The target is a DUF6973 domain-containing protein from Profundicola chukchiensis: MLFLLFSRPHLIPFIAFATLETMHISDKKFDDHSLDTKSNAYKHALWNILIAYHIQLFYRTPQEALNRTKRITDMHEECFKNKPEAEAMDLANNEIGRDIYLKAYEEFNRKPKKKILLQHLSAEQDSFIYLED

The starting design is a 66-residue minibinder: DEDIDLDDYSVEEFERLLDEEREEKDAVLDEMAEDGDEEFVEKLRGILDRAFNAILEEAKRKARRR

Backbone model:
């Protein structure tokens, strides 16, 4: 983790911002005693969306931003290891978030508006939450 | 992999993009401050401001070298 972040130190504030915004939005959506598995899945997907969103200005293509995002979130999973089943679920939800960002970017052929990304995430969450269990 | 893509933008255009990013993030920070983390939010605002300024200065430096 540290070597990737130190090679591109100007990304750190934007990644930290994306992380804090993810927690802020998720806490408002799951404002009390919501099931932790639903909140966790939403947070992982949203986190990948917002990292890519906030670092996109540094990259010409969505693929470049998403490749960097994948490295960051994969490294987080390696640094804060969980049971294999939980790690597999977190990695899958990370990928769902990256797929949402990519599809929206390709649909509009530009950096998507955050509101649109959140709408797509909500539509996808409803479908996958019922199937994950 | 380029950290900053200036090939398609003048420095003036890039500065406008950065100003839009600042404005959006400031609005999010204002929302977070309303939820009670004012001191932390102001520290983050300062960090982001310094990061944006450093990015713009690097873009200007690259433009002068071209």
């Amino acid at each position: 983790m540290l070597f990737l972040l130190f090679s591109r130190p100007h990304l750190i504030p934007f990644i930290a911002f994306a992380t804090l915004e993810t927690m802020h939005i998720s806490d408002k959506k799951f404002d009390d005693h919501s099931l932790d598995t639903k909140s966790n899945a939403y947070k992982h997907a949203l986190w990948n969306i917002l990292i890519a969103y906030h670092i996109q200005l540094f990259y010409r293509t969505p693929q470049e931003a998403l490749n960097r995002t994948k490295r960051i979130t994969d490294m987080h999973e390696e640094c804060f290891k969980n049971k294999p089943e939980a790690e597999a679920m977190d990695l899958a939800n990370n990928e769902i978030g990256r797929d949402i960002y990519l599809k929206a970017y390709e649909e509009f052929n530009r950096k998507p508006k955050k509101k649109i990304l959140l709408q797509h995430l909500s539509a996808e969450q409803d479908s996958f939450i019922y199937l994950e269990d | 992999d380029e950290d900053i893509d200036l090939d398609d933008y003048s420095v003036e255009e890039f500065e406008r993009l950065l100003d839009e990013e600042r404005e959006e993030k400031d609005a999010v920070l204002d929302e977070m401050a309303e939820d009670g983390d004012e001191e932390f939010v102001e520290k983050l605002r300062g960090i982001l401001d310094r990061a944006f300024n450093a990015i713009l200065e690097e873009a200007k430096r690259k433009a002068r070298r071209r």

The site is mostly helical. Target P13, F14, F17, L20, L57 and F58 offer hydrophobic surface, while target H24, Y53, H54, K111 and K114 supply polar and charged partners. The binder lays two helices against it.

All structures and effects here come from computation, and none has been measured in the lab. Mutations are always in the binder, and each mutant is compared with the baseline, the best design so far.

Problem: What happens with K25A/L44M, one mutation in each helix?

Solution: Predicted affinity is essentially unchanged, and the baseline stays. Binder K25 lies against target F14, F17 and H54 and hydrogen-bonds to the histidine, whereas alanine keeps only F17. The binder shifts, its M44 settles on target L20 and its E21 takes up a hydrogen bond to target H54, which may offset the loss.

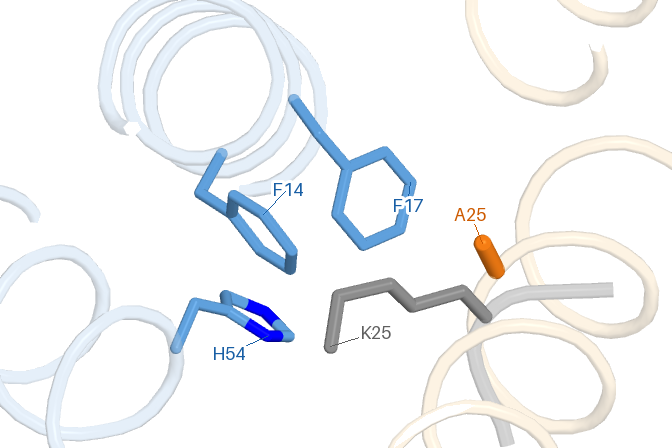
K25A near target F14, F17 and H54, with the old side chain gray, the new one orange and target residues blue. Throughout, dashed lines are the polar contacts of just the one model drawn; a bond that most other predictions lack is treated as absent in the text.

Problem: How does D1N/E24F, which removes acids from the N-terminus and helix 1, fare?

Solution: Predicted affinity decreases sharply, and the mutant cannot be placed reliably on the target. Binder D1 has no lasting partner, but E24 hydrogen-bonds to target Y53 and forms a salt bridge with target K114. Phenylalanine can do neither, making E24F the likelier cause.

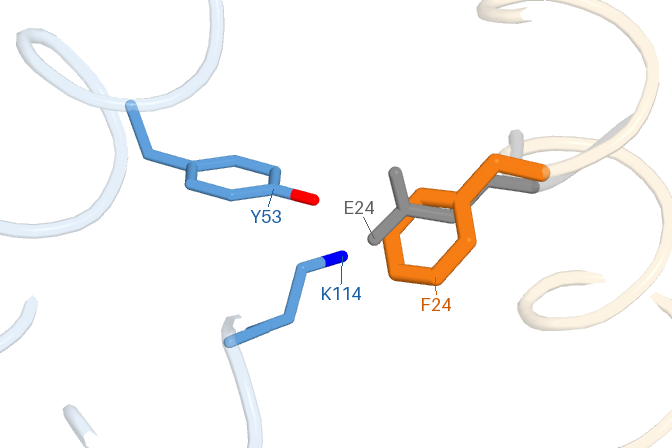
E24F beside target Y53 and K114.

Problem: What does a new charge in helix 1, V28E, do?

Solution: It decreases predicted affinity. Valine rests on target F17 and E21, while the glutamate, in a shifted complex, engages target Y53 and K114. Binder E24 loses its packing and salt bridge there, so the two acids may be competing in this design.

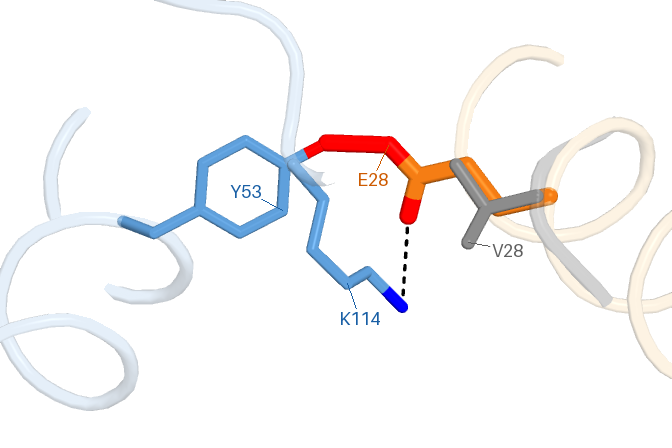
V28E with target Y53 and K114, the old binder overlaid on the new pose.

Problem: What about E21M/A51V, which makes both helices more hydrophobic?

Solution: A large decrease in predicted affinity follows, with no dependable model of the complex. In the baseline, binder E21 touches target L57 and pairs with target K111, and binder A51 sits on target P13. Losing the charge or crowding the proline could each be responsible.

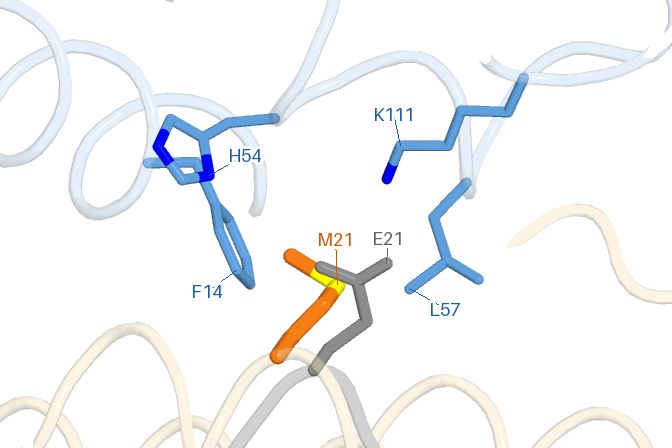
E21M among target F14, H54, L57 and K111.

Problem: Does D35N, at the end of helix 1, make a difference?

Solution: Predicted affinity holds about level, so the mutation is not kept. Aspartate leans on target H24 and asparagine only grazes it, suggesting that this contact contributes little.

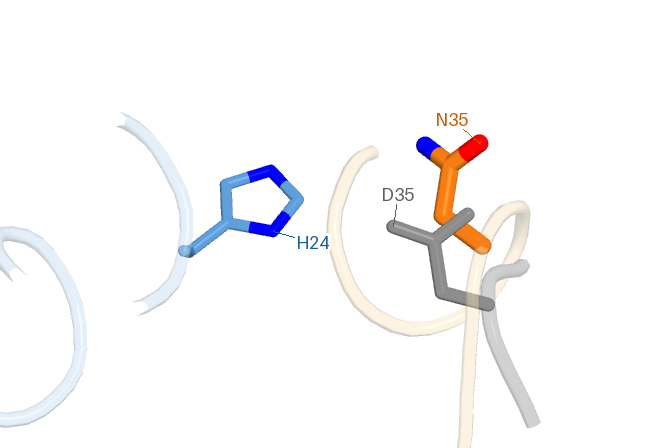
D35N next to target H24.

Problem: How does E2I/F52W, in the N-terminal loop and helix 2, compare?

Solution: There is no appreciable change in predicted affinity, and the baseline stands. Binder E2 only brushes target R8 and Y59, whereas isoleucine reaches target H10. Tryptophan keeps the phenylalanine's contact with target F14. Binder I55 also gains target H10 while binder L48 loses target P13, perhaps an even trade.

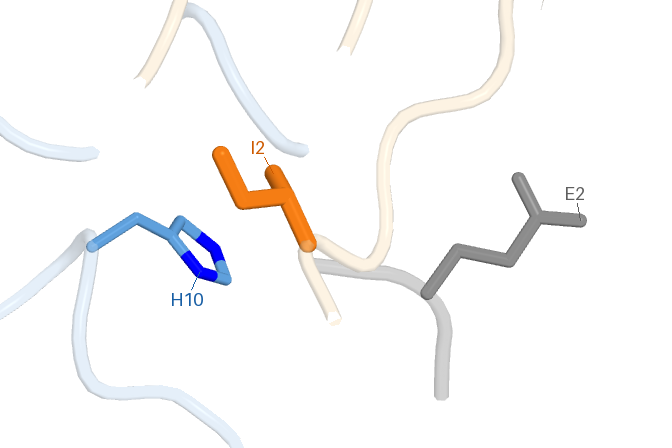
E2I with target H10, the old binder overlaid on the new pose.

Problem: What comes of F14M/E24A, both in helix 1?

Solution: Predicted affinity decreases steeply, and no credible binding arrangement emerges. The mutations replace the ring that meets target L57 and the acid that holds target Y53 and K114. This again points to binder E24, though F14M may share the blame.

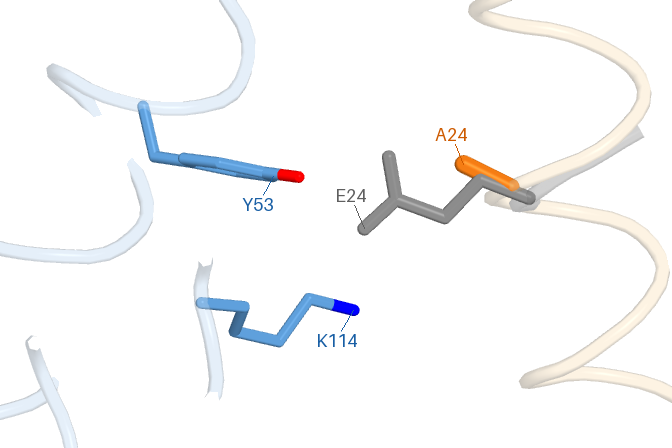
E24A beside target Y53 and K114.

Problem: What is the effect of I55A in helix 2?

Solution: Predicted affinity decreases. Isoleucine spans target F14 and F58, but alanine reaches only F58. New contacts from binder M32 to target L20 and binder A51 to target F14 apparently cannot replace that coverage of the aromatic rings.

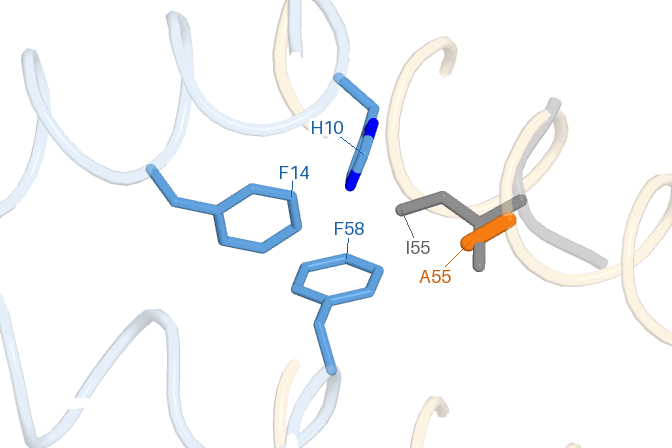
I55A near target H10, F14 and F58.

Problem: Does I47L, an exchange of isomers in helix 2, matter?

Solution: Predicted affinity increases, and this mutant becomes the baseline. Isoleucine hardly reaches target P13, while leucine, branching farther from the backbone, rests against it. Binder M32 also gains target L20 and E21, and binder L48 gains target F14, suggesting a closer fit for both helices.

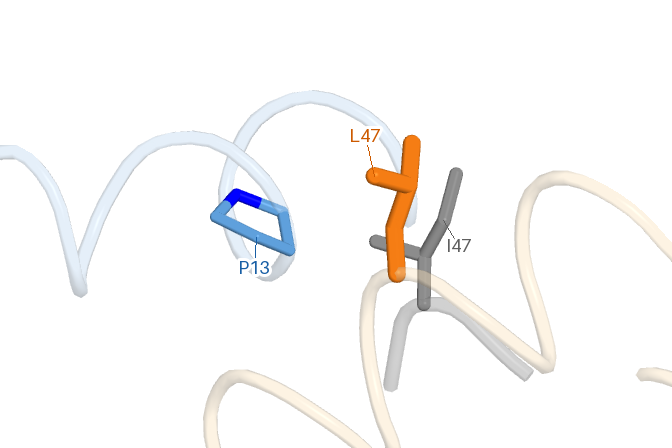
I47L next to target P13.

Problem: What does V28W/I55M, with one mutation per helix, do?

Solution: The mutant shows a large decrease in predicted affinity. Tryptophan keeps valine's contacts with target F17 and E21 and adds H24. Methionine keeps target F14 and F58 and exchanges H10 for L57. These contacts alone do not explain the loss.

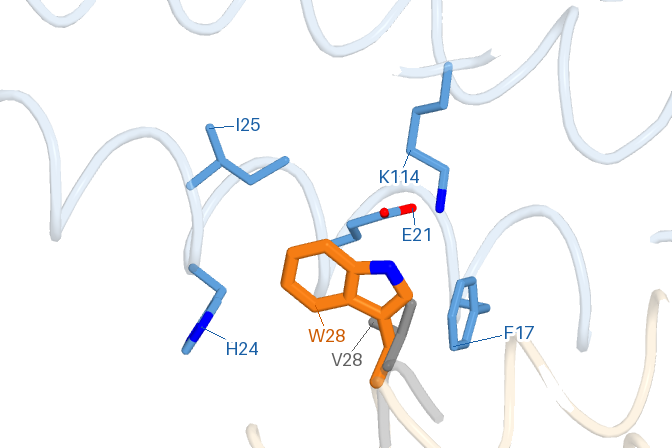
V28W among target F17, E21, H24, I25 and K114.

Problem: How does E21R/L48F, a charge reversal in helix 1 plus a ring in helix 2, turn out?

Solution: It decreases predicted affinity. Arginine reaches target F14, Y53 and H54, but puts a positive charge near target K111 in place of a salt bridge. Phenylalanine trades leucine's contacts with target P13 and F14 for A16 and L20. The binder shifts, and its K25 loses target F14 and H54. Either repulsion or bulk could drive this.

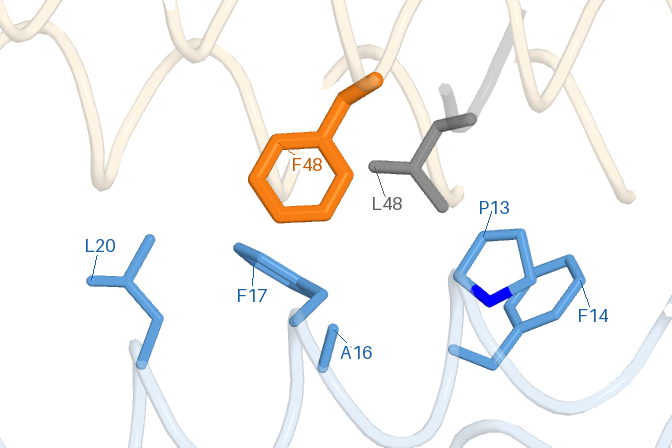
L48F with target P13, F14, A16, F17 and L20.

Problem: What follows from E12P/G36Y, early in helix 1 and in the loop between the helices?

Solution: Predicted affinity increases, and both mutations join the baseline. Binder position 12 has no steady partner before or after. Glycine 36 has none either, but tyrosine lies on target L20 and H24 and hydrogen-bonds to target D27 and the H24 backbone. Nearby, binder M32 trades target E21 for F17, and binder D35 slips off target H24. The tyrosine's ring and hydroxyl plausibly suit this mixed surface, although the proline may contribute too.

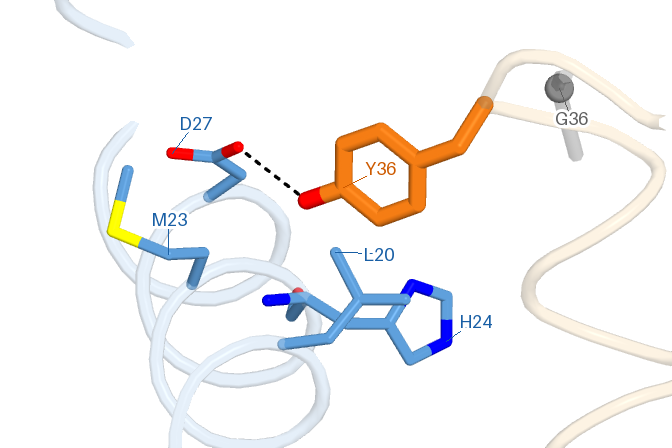
G36Y near target L20, M23, H24 and D27.

Problem: What about Y9F/K25Y, in the N-terminal loop and helix 1?

Solution: Predicted affinity decreases greatly, leaving the binder's placement uncertain. Binder Y9 has no persistent contact in this baseline, while K25 sits among target F14, F17 and H54. Since alanine is tolerated there alongside L44M, a bulky ring may be more troublesome than the loss of lysine, though Y9F is not ruled out.

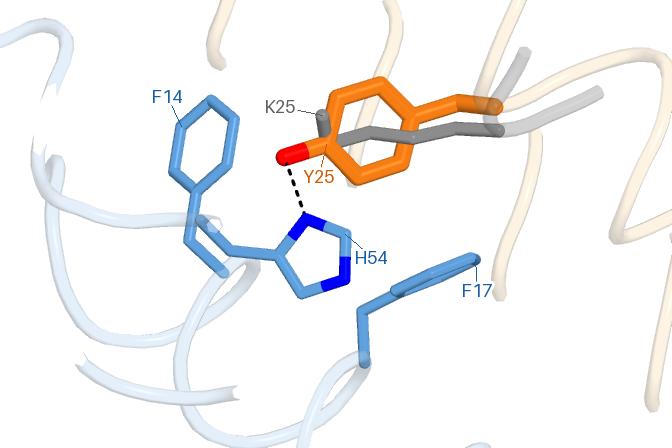
K25Y among target F14, F17 and H54.

Problem: What does D8A/V28E do, pairing a loop mutation with one seen earlier?

Solution: Predicted affinity increases, making this the new baseline. Binder D8 has by now lost its starting salt bridge to target R60, and alanine nestles against that arginine. Binder E28 keeps valine's contacts with target F17 and E21, despite the latter's like charge, and pairs with target K114 without displacing binder E24. In the loop, binder E2 gains target Y59 and N67, and binder D3 pairs with target R8. V28E alone lowers predicted affinity in the starting design, so the difference may lie in D8A or in the mutations kept since.

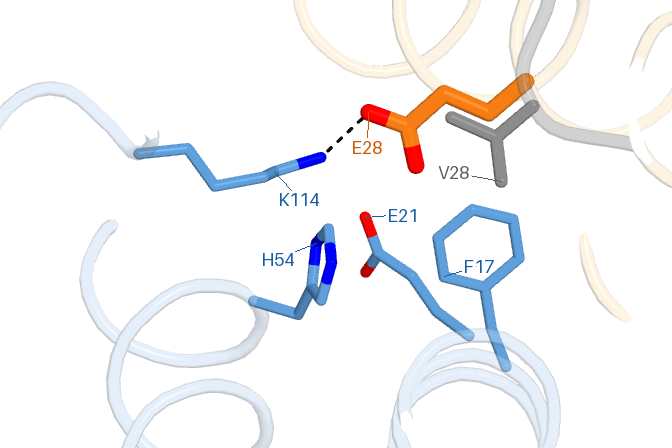
V28E with target F17, E21, H54 and K114.

Problem: How does L29I, an isomer swap in helix 1, fare?

Solution: It brings a steep decrease in predicted affinity. Both side chains touch target F17, so the local contact offers no explanation. Farther off, binder Y9 and L18 lose target L57 and F58 respectively, and binder I4 moves from target R8 to H10. Branching nearer the backbone may alter how the helix sits.

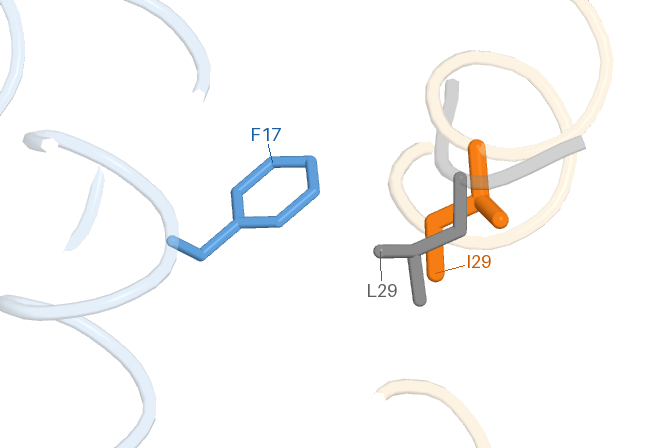
L29I next to target F17.

Problem: What happens with F14M/L48M, a methionine in each helix?

Solution: Predicted affinity decreases sharply. Binder M48 retains leucine's contacts with target P13, F14 and F17, but binder M14 gives up the phenylalanine's hold on target L57 and F58. Binder Y9 and L18 leave that patch too, and binder A51 loses target P13. The missing ring is the stronger suspect, although F14M is never tested alone.

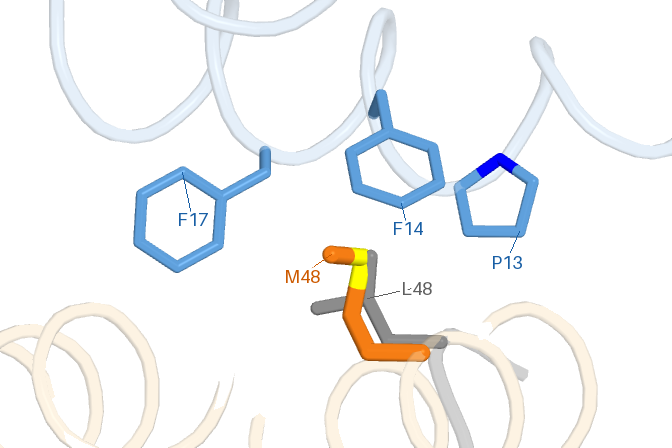
L48M near target P13, F14 and F17.

The best design overall carries D8A/E12P/V28E/G36Y/I47L, with a confidently modelled interface and far higher predicted affinity than the start: DEDIDLDAYSVPEFERLLDEEREEKDAELDEMAEDYDEEFVEKLRGLLDRAFNAILEEAKRKARRR

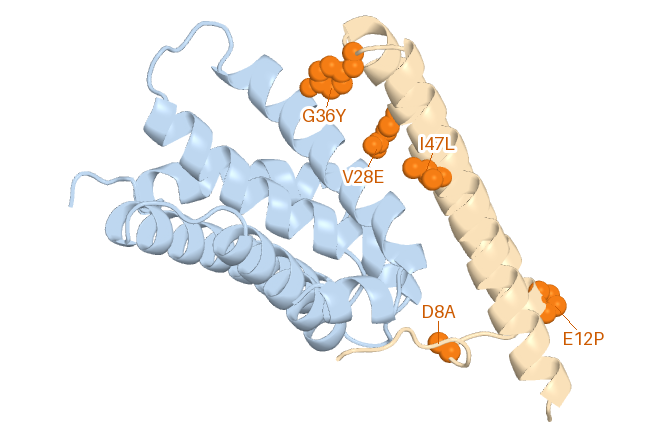
The final complex, with the target pale blue, the binder pale orange and side chains that differ from the start as orange spheres.

For this target, the predictions favor a closely fitted hydrophobic face. On the binder, that means leucines at 47 and 48 over target P13, leucine at 29 on target F17, isoleucine at 55 across target F14 and F58, and probably phenylalanine at 14 against target L57 and F58.

Around that face, they favor binder glutamates at 21, facing target K111, and at 24, facing target Y53 and K114. Tyrosine at 36 extends the interface to target D27, while alanine at 8 with glutamate at 28 accompanies a more engaged N-terminal loop. These preferences come from paired mutations, so individual credit is uncertain.

The predictions argue against shrinking binder position 55 to alanine, putting isoleucine at 29, or assuming that glutamate at 28 helps in every background. More tentatively, they disfavor removing the acids at 21 and 24 or placing large rings at 25, 28 and 48.